# Fitting an antibody to a basic patch of helix and loop

The target, a secreted protein, presents a site where arginines and lysines stand among small residues and exposed backbone. A binder has to accommodate those long, charged side chains, which are costly to strip of water, while fitting the surface between them.

Target sequence: MRSARQAPDAQHSTACVEQAEETVKELREALATAGIKLPTLRIDPATLARESPCPLVELGRCSVETAARLAAVLR

Starting antibody Fv: VH: QVELVQSGAEVKKPGESLKISCKGSGYTFTSYWIGWVRQAPGKGLEWMGEINPGVGVTEYSPSFQGQVTISADKSISTAYLQWSSLKASDTAMYYCARDYENLLLYDYWGQGTLVTVSS VL: DIALTQPASVSGSPGQSITISCTGTSSDVEYLDFVSWYQQHPGKAPKLMIYELSKRASGVSNRFSGSKSGNTASLTISGLQAEDEADYYCSSPGSDEVHLVFGGGTKLTVL

Modelled complex:
Amino acid sequence: MRSARQAPDAQHSTACVEQAEETVKELREALATAGIKLPTLRIDPATLARESPCPLVELGRCSVETAARLAAVLR
Amino acid sequence: QVELVQSGAEVKKPGESLKISCKGSGYTFTSYWIGWVRQAPGKGLEWMGEINPGVGVTEYSPSFQGQVTISADKSISTAYLQWSSLKASDTAMYYCARDYENLLLYDYWGQGTLVTVSS
Amino acid sequence: DIALTQPASVSGSPGQSITISCTGTSSDVEYLDFVSWYQQHPGKAPKLMIYELSKRASGVSNRFSGSKSGNTASLTISGLQAEDEADYYCSSPGSDEVHLVFGGGTKLTVL
Repeated sequence: MRSARQAPDAQHSTACVEQAEETVKELREALATAGIKLPTLRIDPATLARESPCPLVELGRCSVETAARLAAVLR
Repeated sequence: QVELVQSGAEVKKPGESLKISCKGSGYTFTSYWIGWVRQAPGKGLEWMGEINPGVGVTEYSPSFQGQVTISADKSISTAYLQWSSLKASDTAMYYCARDYENLLLYDYWGQGTLVTVSS
Repeated sequence: DIALTQPASVSGSPGQSITISCTGTSSDVEYLDFVSWYQQHPGKAPKLMIYELSKRASGVSNRFSGSKSGNTASLTISGLQAEDEADYYCSSPGSDEVHLVFGGGTKLTVL
């Protein structure tokens, strides 16, 4: 059991945030290529607001029709 | 640099057809949706619809569904807005705009095309 | 379907702060996280100022900020300048997240 806690250093958190930003951009480009619109896709604001963030991606909401199109592309 | 250049102003009579254009340059045309926005004289902005030029999928505002046709020719990086029969109420400024990353966010706009429909 | 209501006009003096409101008709307030603001000078195309409620577009002065409270998103312009005189529109994805809804627009006059 460790008794001391160290937040990830600023360089580690910066790298995580930059990777999340790059990944979301790549995902948006891939969705555009497939004709899929997810206008509420973003980096999850709750996990981004942490002291030393390594955030999650929030895929957001879409219509049933959009979800069906996405399912068809993934098959 | 990203640029959207629209076709010139039009003066038309009711019942005539019209096709106006929006040419994109300085970016990968097929990677971004292109939207069309109407602004009647002295009025606000109205979203008409948008097209993904890569796959040809269009989405229309319910208010404009069946009233206009949105299309694109990706071989010349051009989107179009078309009427089969103009009405006087179609008098407006028409903007095209690039949808940033599929977010329904228009980061670059054309200069506008003024369409005047009068007897 | 949602509608975005803005005041028809607001005014302020140089150096003051002003706020333009954008009130939704739905009790579902999650869509306010995706409000954008556009500035339009007479005879010009609109310009994106704020997106995702509070993020400034590239090159936009930090005098422009966005926030929300309850069912209302707000654009605040601090240190008001003559060139801020323009029409301002809020926008949001519609309830189906396929179409875009614009507010009716607010004319800002700098006195």

Numbering runs sequentially along each chain, without an antibody scheme. Binder residues are marked heavy or light, and all others belong to the target. Every structure and outcome here is computed rather than measured. Each variant is compared with its parent, the best design so far.

## The light chain along the target loops

The first variant changes heavy tryptophan 33 to tyrosine, light tyrosine 31 to lysine and light glutamate 97 to glutamine. All told, it is predicted to bind much like the parent, which stays. Heavy Tyr33 still lies against Gly35 and Lys37 and adds a hydrogen bond to the Gly35 backbone, while light Lys31 loses a glancing contact with Arg61. Light Gln97 gives up the Arg61 salt bridge and Thr40 hydrogen bond but rests against Pro39, Arg61 and Cys62. Gains and losses may cancel.

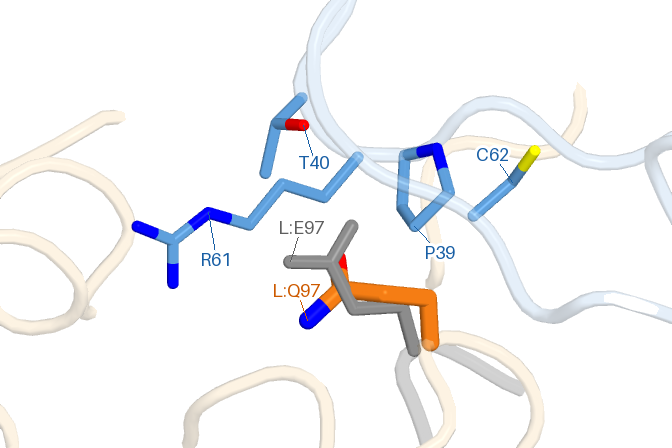
Light glutamate 97 to glutamine, with the old side chain gray, the new one orange, and target Pro39, Thr40, Arg61 and Cys62 blue. In every panel, a dashed line is a polar contact in that particular model; the description keeps to bonds found in a majority of the models.

Light glutamate 97 to aspartate leaves predicted binding flat and is not kept. The shorter acid stays on Pro39 but trades Thr40 and Arg61 for packing against Cys62 and hydrogen bonds to Ser63 and Thr66, apparently an even exchange.

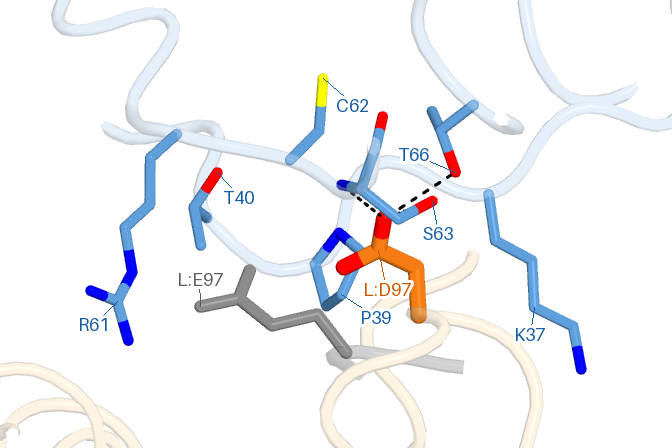
Light glutamate 97 to aspartate, with target Pro39, Thr40, Arg61, Cys62, Ser63 and Thr66.

With light phenylalanine 34 changed to glutamine, predicted binding is far weaker than the parent's. The ring lies against Thr40 and Arg42, whereas the variant cannot be placed reliably on the target. A polar amide probably substitutes poorly for that nonpolar surface.

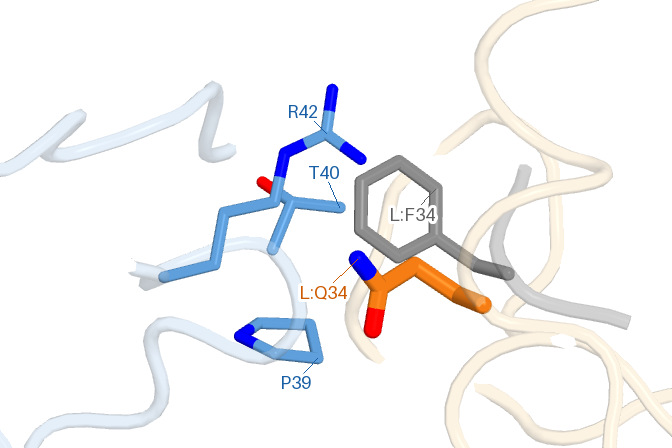
Light phenylalanine 34 to glutamine, with target Pro39, Thr40 and Arg42.

With heavy asparagine 102 to serine, light tyrosine 31 to phenylalanine, light phenylalanine 34 to leucine and light aspartate 96 to threonine, the binder is expected to bind less avidly. In the parent, heavy Asn102 touches Ala32 and hydrogen-bonds to the Arg28 backbone, light Phe34 covers Thr40 and Arg42, and light Tyr31 and Asp96 graze Arg61 and Ser63, respectively. The variant yields no dependable complex, and no single replacement can be blamed.

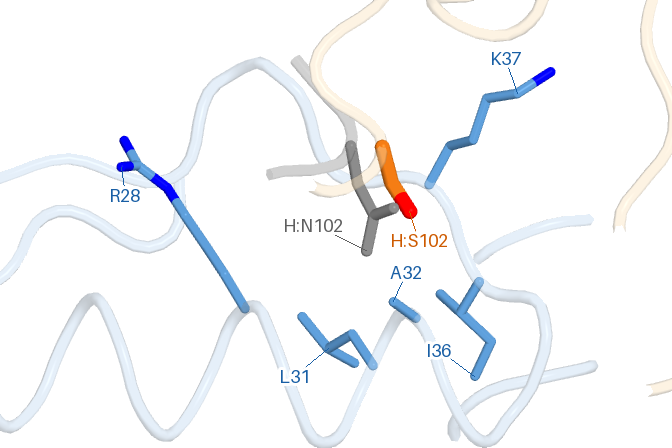
Heavy asparagine 102 to serine, with target Arg28, Ala32 and Lys37.

The light glutamate 30 to aspartate variant is predicted to bind no differently, and the parent stays. Neither acid makes a lasting target contact in this background.

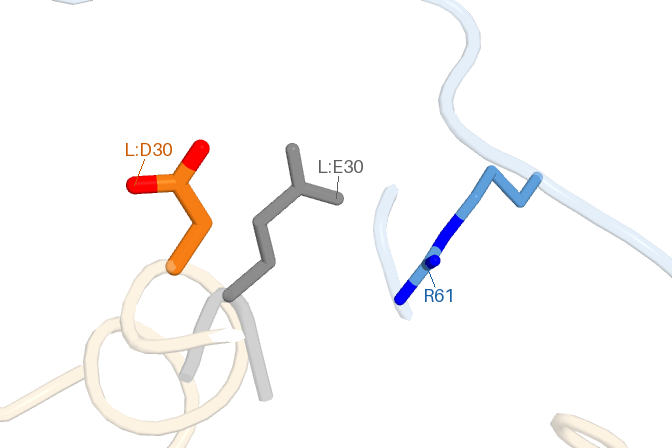
Light glutamate 30 to aspartate, with target Arg61.

## The heavy chain at Lys37 and Arg28

Heavy glutamate 50 to glutamine leaves computed binding level and is set aside. The acid forms a salt bridge with Lys37, which the amide only brushes. That bridge may barely repay the cost of desolvating its charges.

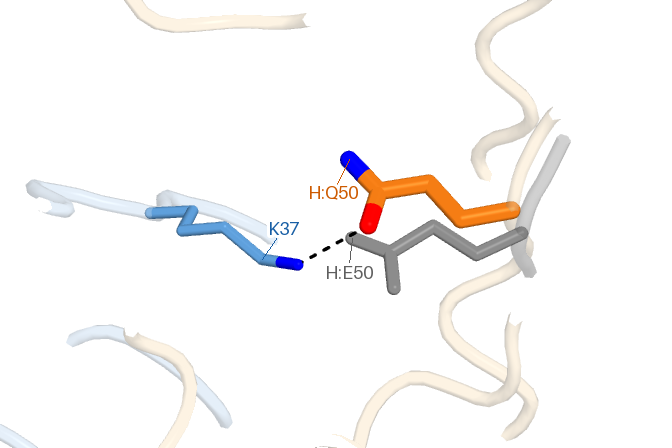
Heavy glutamate 50 to glutamine, with target Lys37.

With heavy leucine 103 changed to arginine, predicted binding is stronger, and this becomes the parent. Leucine touches Arg28 and Pro39; arginine keeps only Arg28, bringing like charges together. Arginines can stack, and heavy Glu101, also paired with Arg28, may soften the repulsion, but the contacts do not clearly explain the gain.

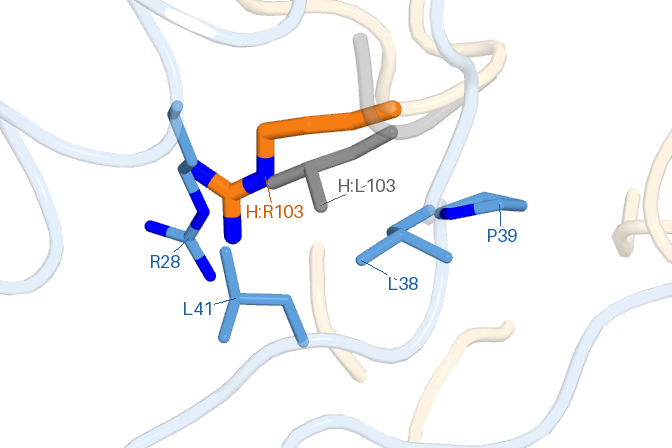
Heavy leucine 103 to arginine, with target Arg28 and Pro39.

## Across both chains, from Gly35 to Ser63

With heavy tryptophan 33 to tyrosine, heavy glycine 56 to serine and light glutamate 97 to aspartate, the binder is expected to bind as before, so the parent stands. Heavy Tyr33 keeps Lys37 but loses Gly35, and heavy position 56 remains out of contact. Light Asp97 again leaves Thr40 and Arg61 for Ser63 and Thr66.

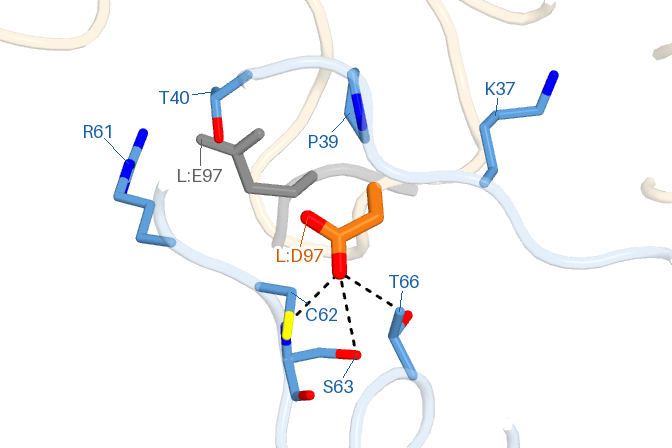
Light glutamate 97 to aspartate, with target Thr40, Arg61, Ser63 and Thr66.

The next variant combines heavy glutamate 101 to glutamine, heavy arginine 103 to tyrosine, light phenylalanine 34 to glutamine and light glutamate 97 to tyrosine. Overall, it is predicted to bind more weakly. Heavy Gln101 exchanges the Arg28 salt bridge for a hydrogen bond to Glu29, while heavy Tyr103 hydrogen-bonds to Arg28. Light Gln34 loses Arg42, and light Tyr97 loses the Thr40 hydrogen bond. Light Gln34 is a reasonable suspect, given its earlier effect alone.

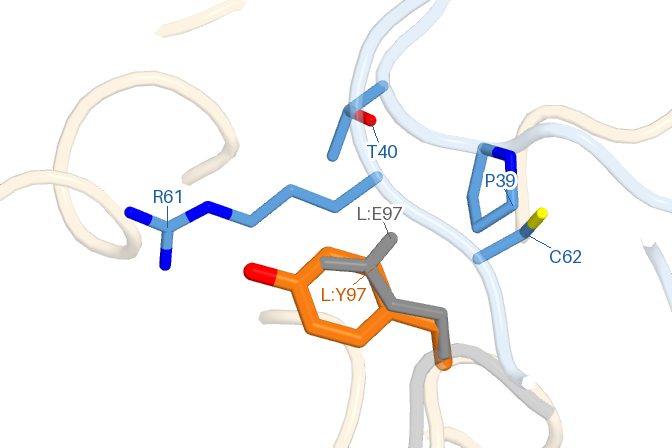
Light glutamate 97 to tyrosine, with target Pro39, Thr40 and Arg61.

Heavy tryptophan 33 to tyrosine, heavy valine 55 to isoleucine, heavy valine 57 to leucine and light glutamate 97 to aspartate together raise predicted binding, and all are carried forward. Heavy Leu57 settles against Gly35, whereas valine only grazes Arg69. Heavy Ile55 trades packing on Ala34 for faint contact from Ala32 through Gly35. Heavy Tyr33 and light Asp97 repeat their contacts from the neutral variant they shared. This points to the larger aliphatic pair, perhaps covering the helix end better, although neither is isolated here.

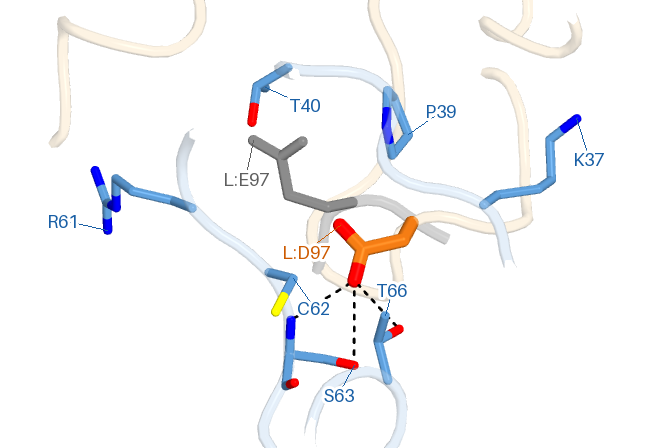
Light glutamate 97 to aspartate, with target Pro39, Cys62, Ser63 and Thr66.

## The helix end at Ala32 to Gly35

With heavy isoleucine 55 changed to serine, modelled binding is weaker than the parent's. Serine loses touch with the helix end, and heavy Asn102 rearranges its contacts nearby. Even loose nonpolar cover over these small residues seems useful.

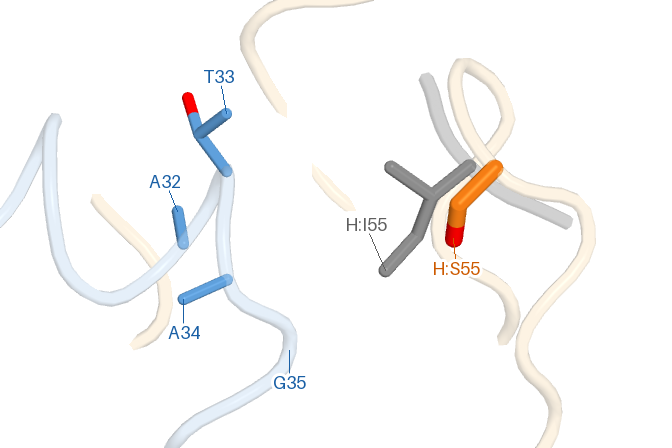
Heavy isoleucine 55 to serine, with target Ala32, Thr33, Ala34 and Gly35.

With heavy tyrosine 33 to alanine, heavy isoleucine 55 to leucine and heavy arginine 103 to tyrosine, the binder is expected to hold the target less tightly. Heavy Leu55 rests on Ala34 and heavy Tyr103 adds a hydrogen bond to Arg28, but heavy Ala33 scarcely reaches Lys37. Removing the ring beside that lysine is one plausible cause.

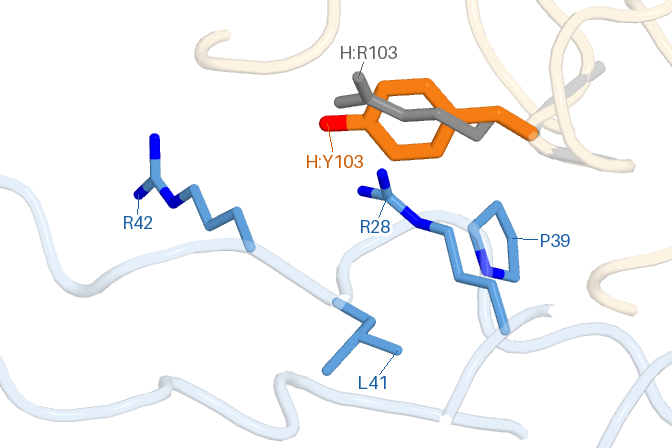
Heavy arginine 103 to tyrosine, with target Arg28, Pro39, Leu41 and Arg42.

## The Lys37 to Arg42 loop and its neighbouring helix

Another variant changes heavy tyrosine 33 to asparagine, heavy leucine 104 to glycine, light glutamate 52 to arginine and light aspartate 97 to leucine. All told, it is predicted to bind far more weakly. With no trustworthy placement, only the parent's contacts offer clues. The replacements shrink side chains that flank Lys37, reverse a charge paired with Arg42, and remove the group that hydrogen-bonds to Ser63 and Thr66. Any of these could contribute.

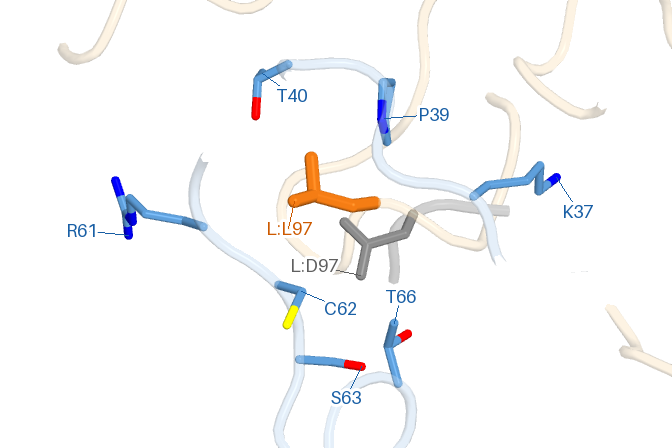
Light aspartate 97 to leucine, with target Pro39, Cys62, Ser63 and Thr66.

Heavy aspartate 99 to serine, light alanine 57 to proline and light histidine 99 to serine bring predicted binding up, giving a new parent. None of the new residues steadily touches the target, and the salt bridge from heavy Asp99 to Lys37 disappears. Elsewhere, heavy Asn102 gains packing on Ala32, and light Asp33 on Arg42. The benefit may be indirect, through loop shape, and cannot be assigned to one replacement.

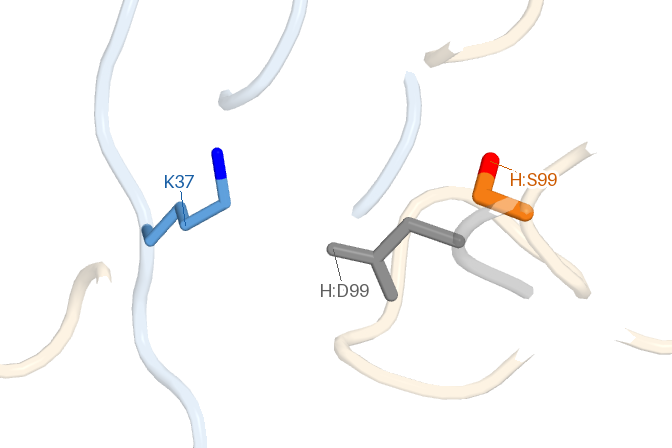
Heavy aspartate 99 to serine, with target Lys37.

With light phenylalanine 34 changed to isoleucine, computed binding is about the same, and phenylalanine stays. Isoleucine keeps Thr40 and exchanges Arg42 for Pro39, while neighbouring light residues regroup around Arg61. Beside the glutamine result, this suggests that nonpolar bulk matters more than aromaticity.

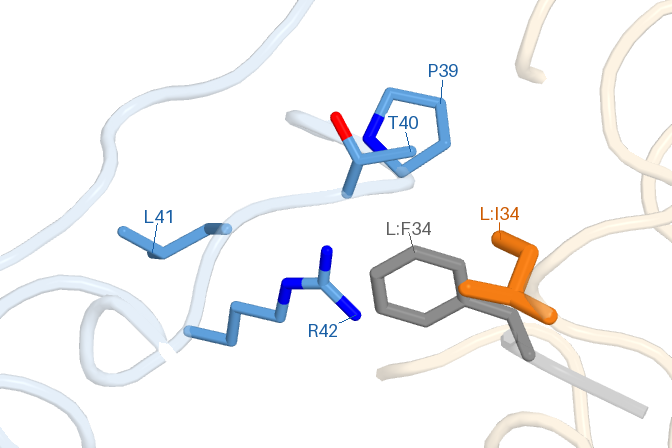
Light phenylalanine 34 to isoleucine, with target Pro39, Thr40 and Arg42.

With heavy isoleucine 55 to tyrosine, heavy glutamate 101 to aspartate, heavy arginine 103 to isoleucine and heavy leucine 105 to alanine, the binder is expected to bind far less avidly. Heavy Tyr55 keeps the parent's Thr33 contact and adds Ala32, which heavy Asn102 loses. Heavy Asp101 and Ile103 only skim Arg28, giving up the salt bridge and packing, while heavy position 105 stays out of contact. Releasing Arg28 is a likely but unisolated cause.

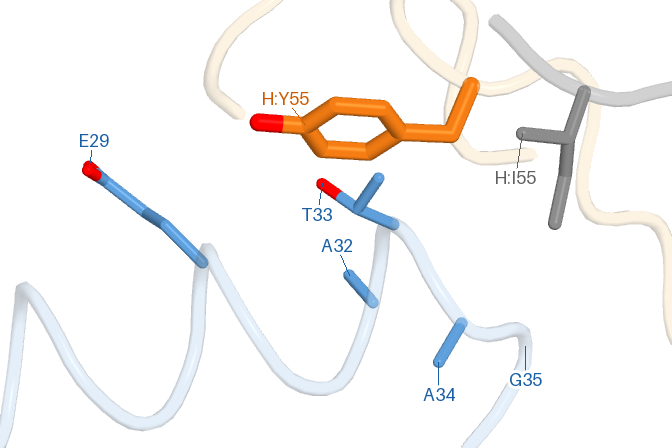
Heavy isoleucine 55 to tyrosine, with target Glu29, Ala32, Thr33, Ala34 and Gly35.

## The whole interface

The best design carries heavy Tyr33, Ile55, Leu57, Ser99 and Arg103 with light Pro57, Asp97 and Ser99. Its predicted binding is far better than the starting antibody's, with moderate confidence in the modelled interface.

Final sequence: VH: QVELVQSGAEVKKPGESLKISCKGSGYTFTSYYIGWVRQAPGKGLEWMGEINPGIGLTEYSPSFQGQVTISADKSISTAYLQWSSLKASDTAMYYCARSYENRLLYDYWGQGTLVTVSS VL: DIALTQPASVSGSPGQSITISCTGTSSDVEYLDFVSWYQQHPGKAPKLMIYELSKRPSGVSNRFSGSKSGNTASLTISGLQAEDEADYYCSSPGSDDVSLVFGGGTKLTVL

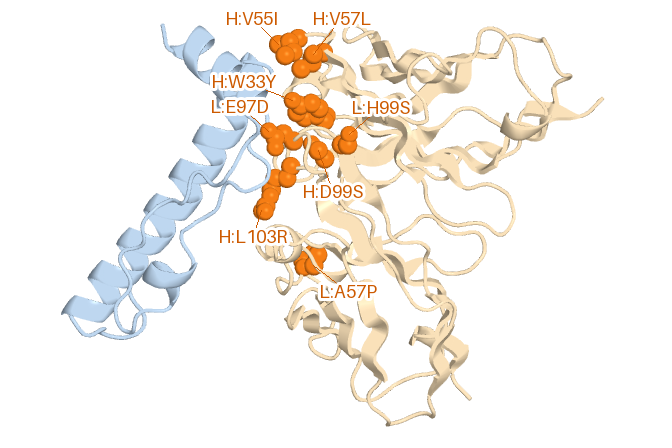
The final complex, with the target pale blue, the binder pale orange and side chains that differ from the start as orange spheres.

The predictions favor nonpolar cover alongside selected polar contacts. The clearest evidence supports phenylalanine or isoleucine at light 34 against Thr40, isoleucine over serine at heavy 55 by the helix end, and arginine over leucine at heavy 103 against Arg28. Combined replacements suggest, less firmly, an aromatic at heavy 33 and leucine at heavy 104 around Lys37, leucine at heavy 57 on Gly35, and glutamate at heavy 101 to reach Arg28.

Light-chain acids face Arg42 and Arg61, and light 97 accepts either acid. Not every salt bridge is needed, however: those from heavy 50 and heavy 99 to Lys37 each appear dispensable. The predictions argue against glutamine at light 34, serine at heavy 55, and combinations that strip the packing from Lys37 or Arg28.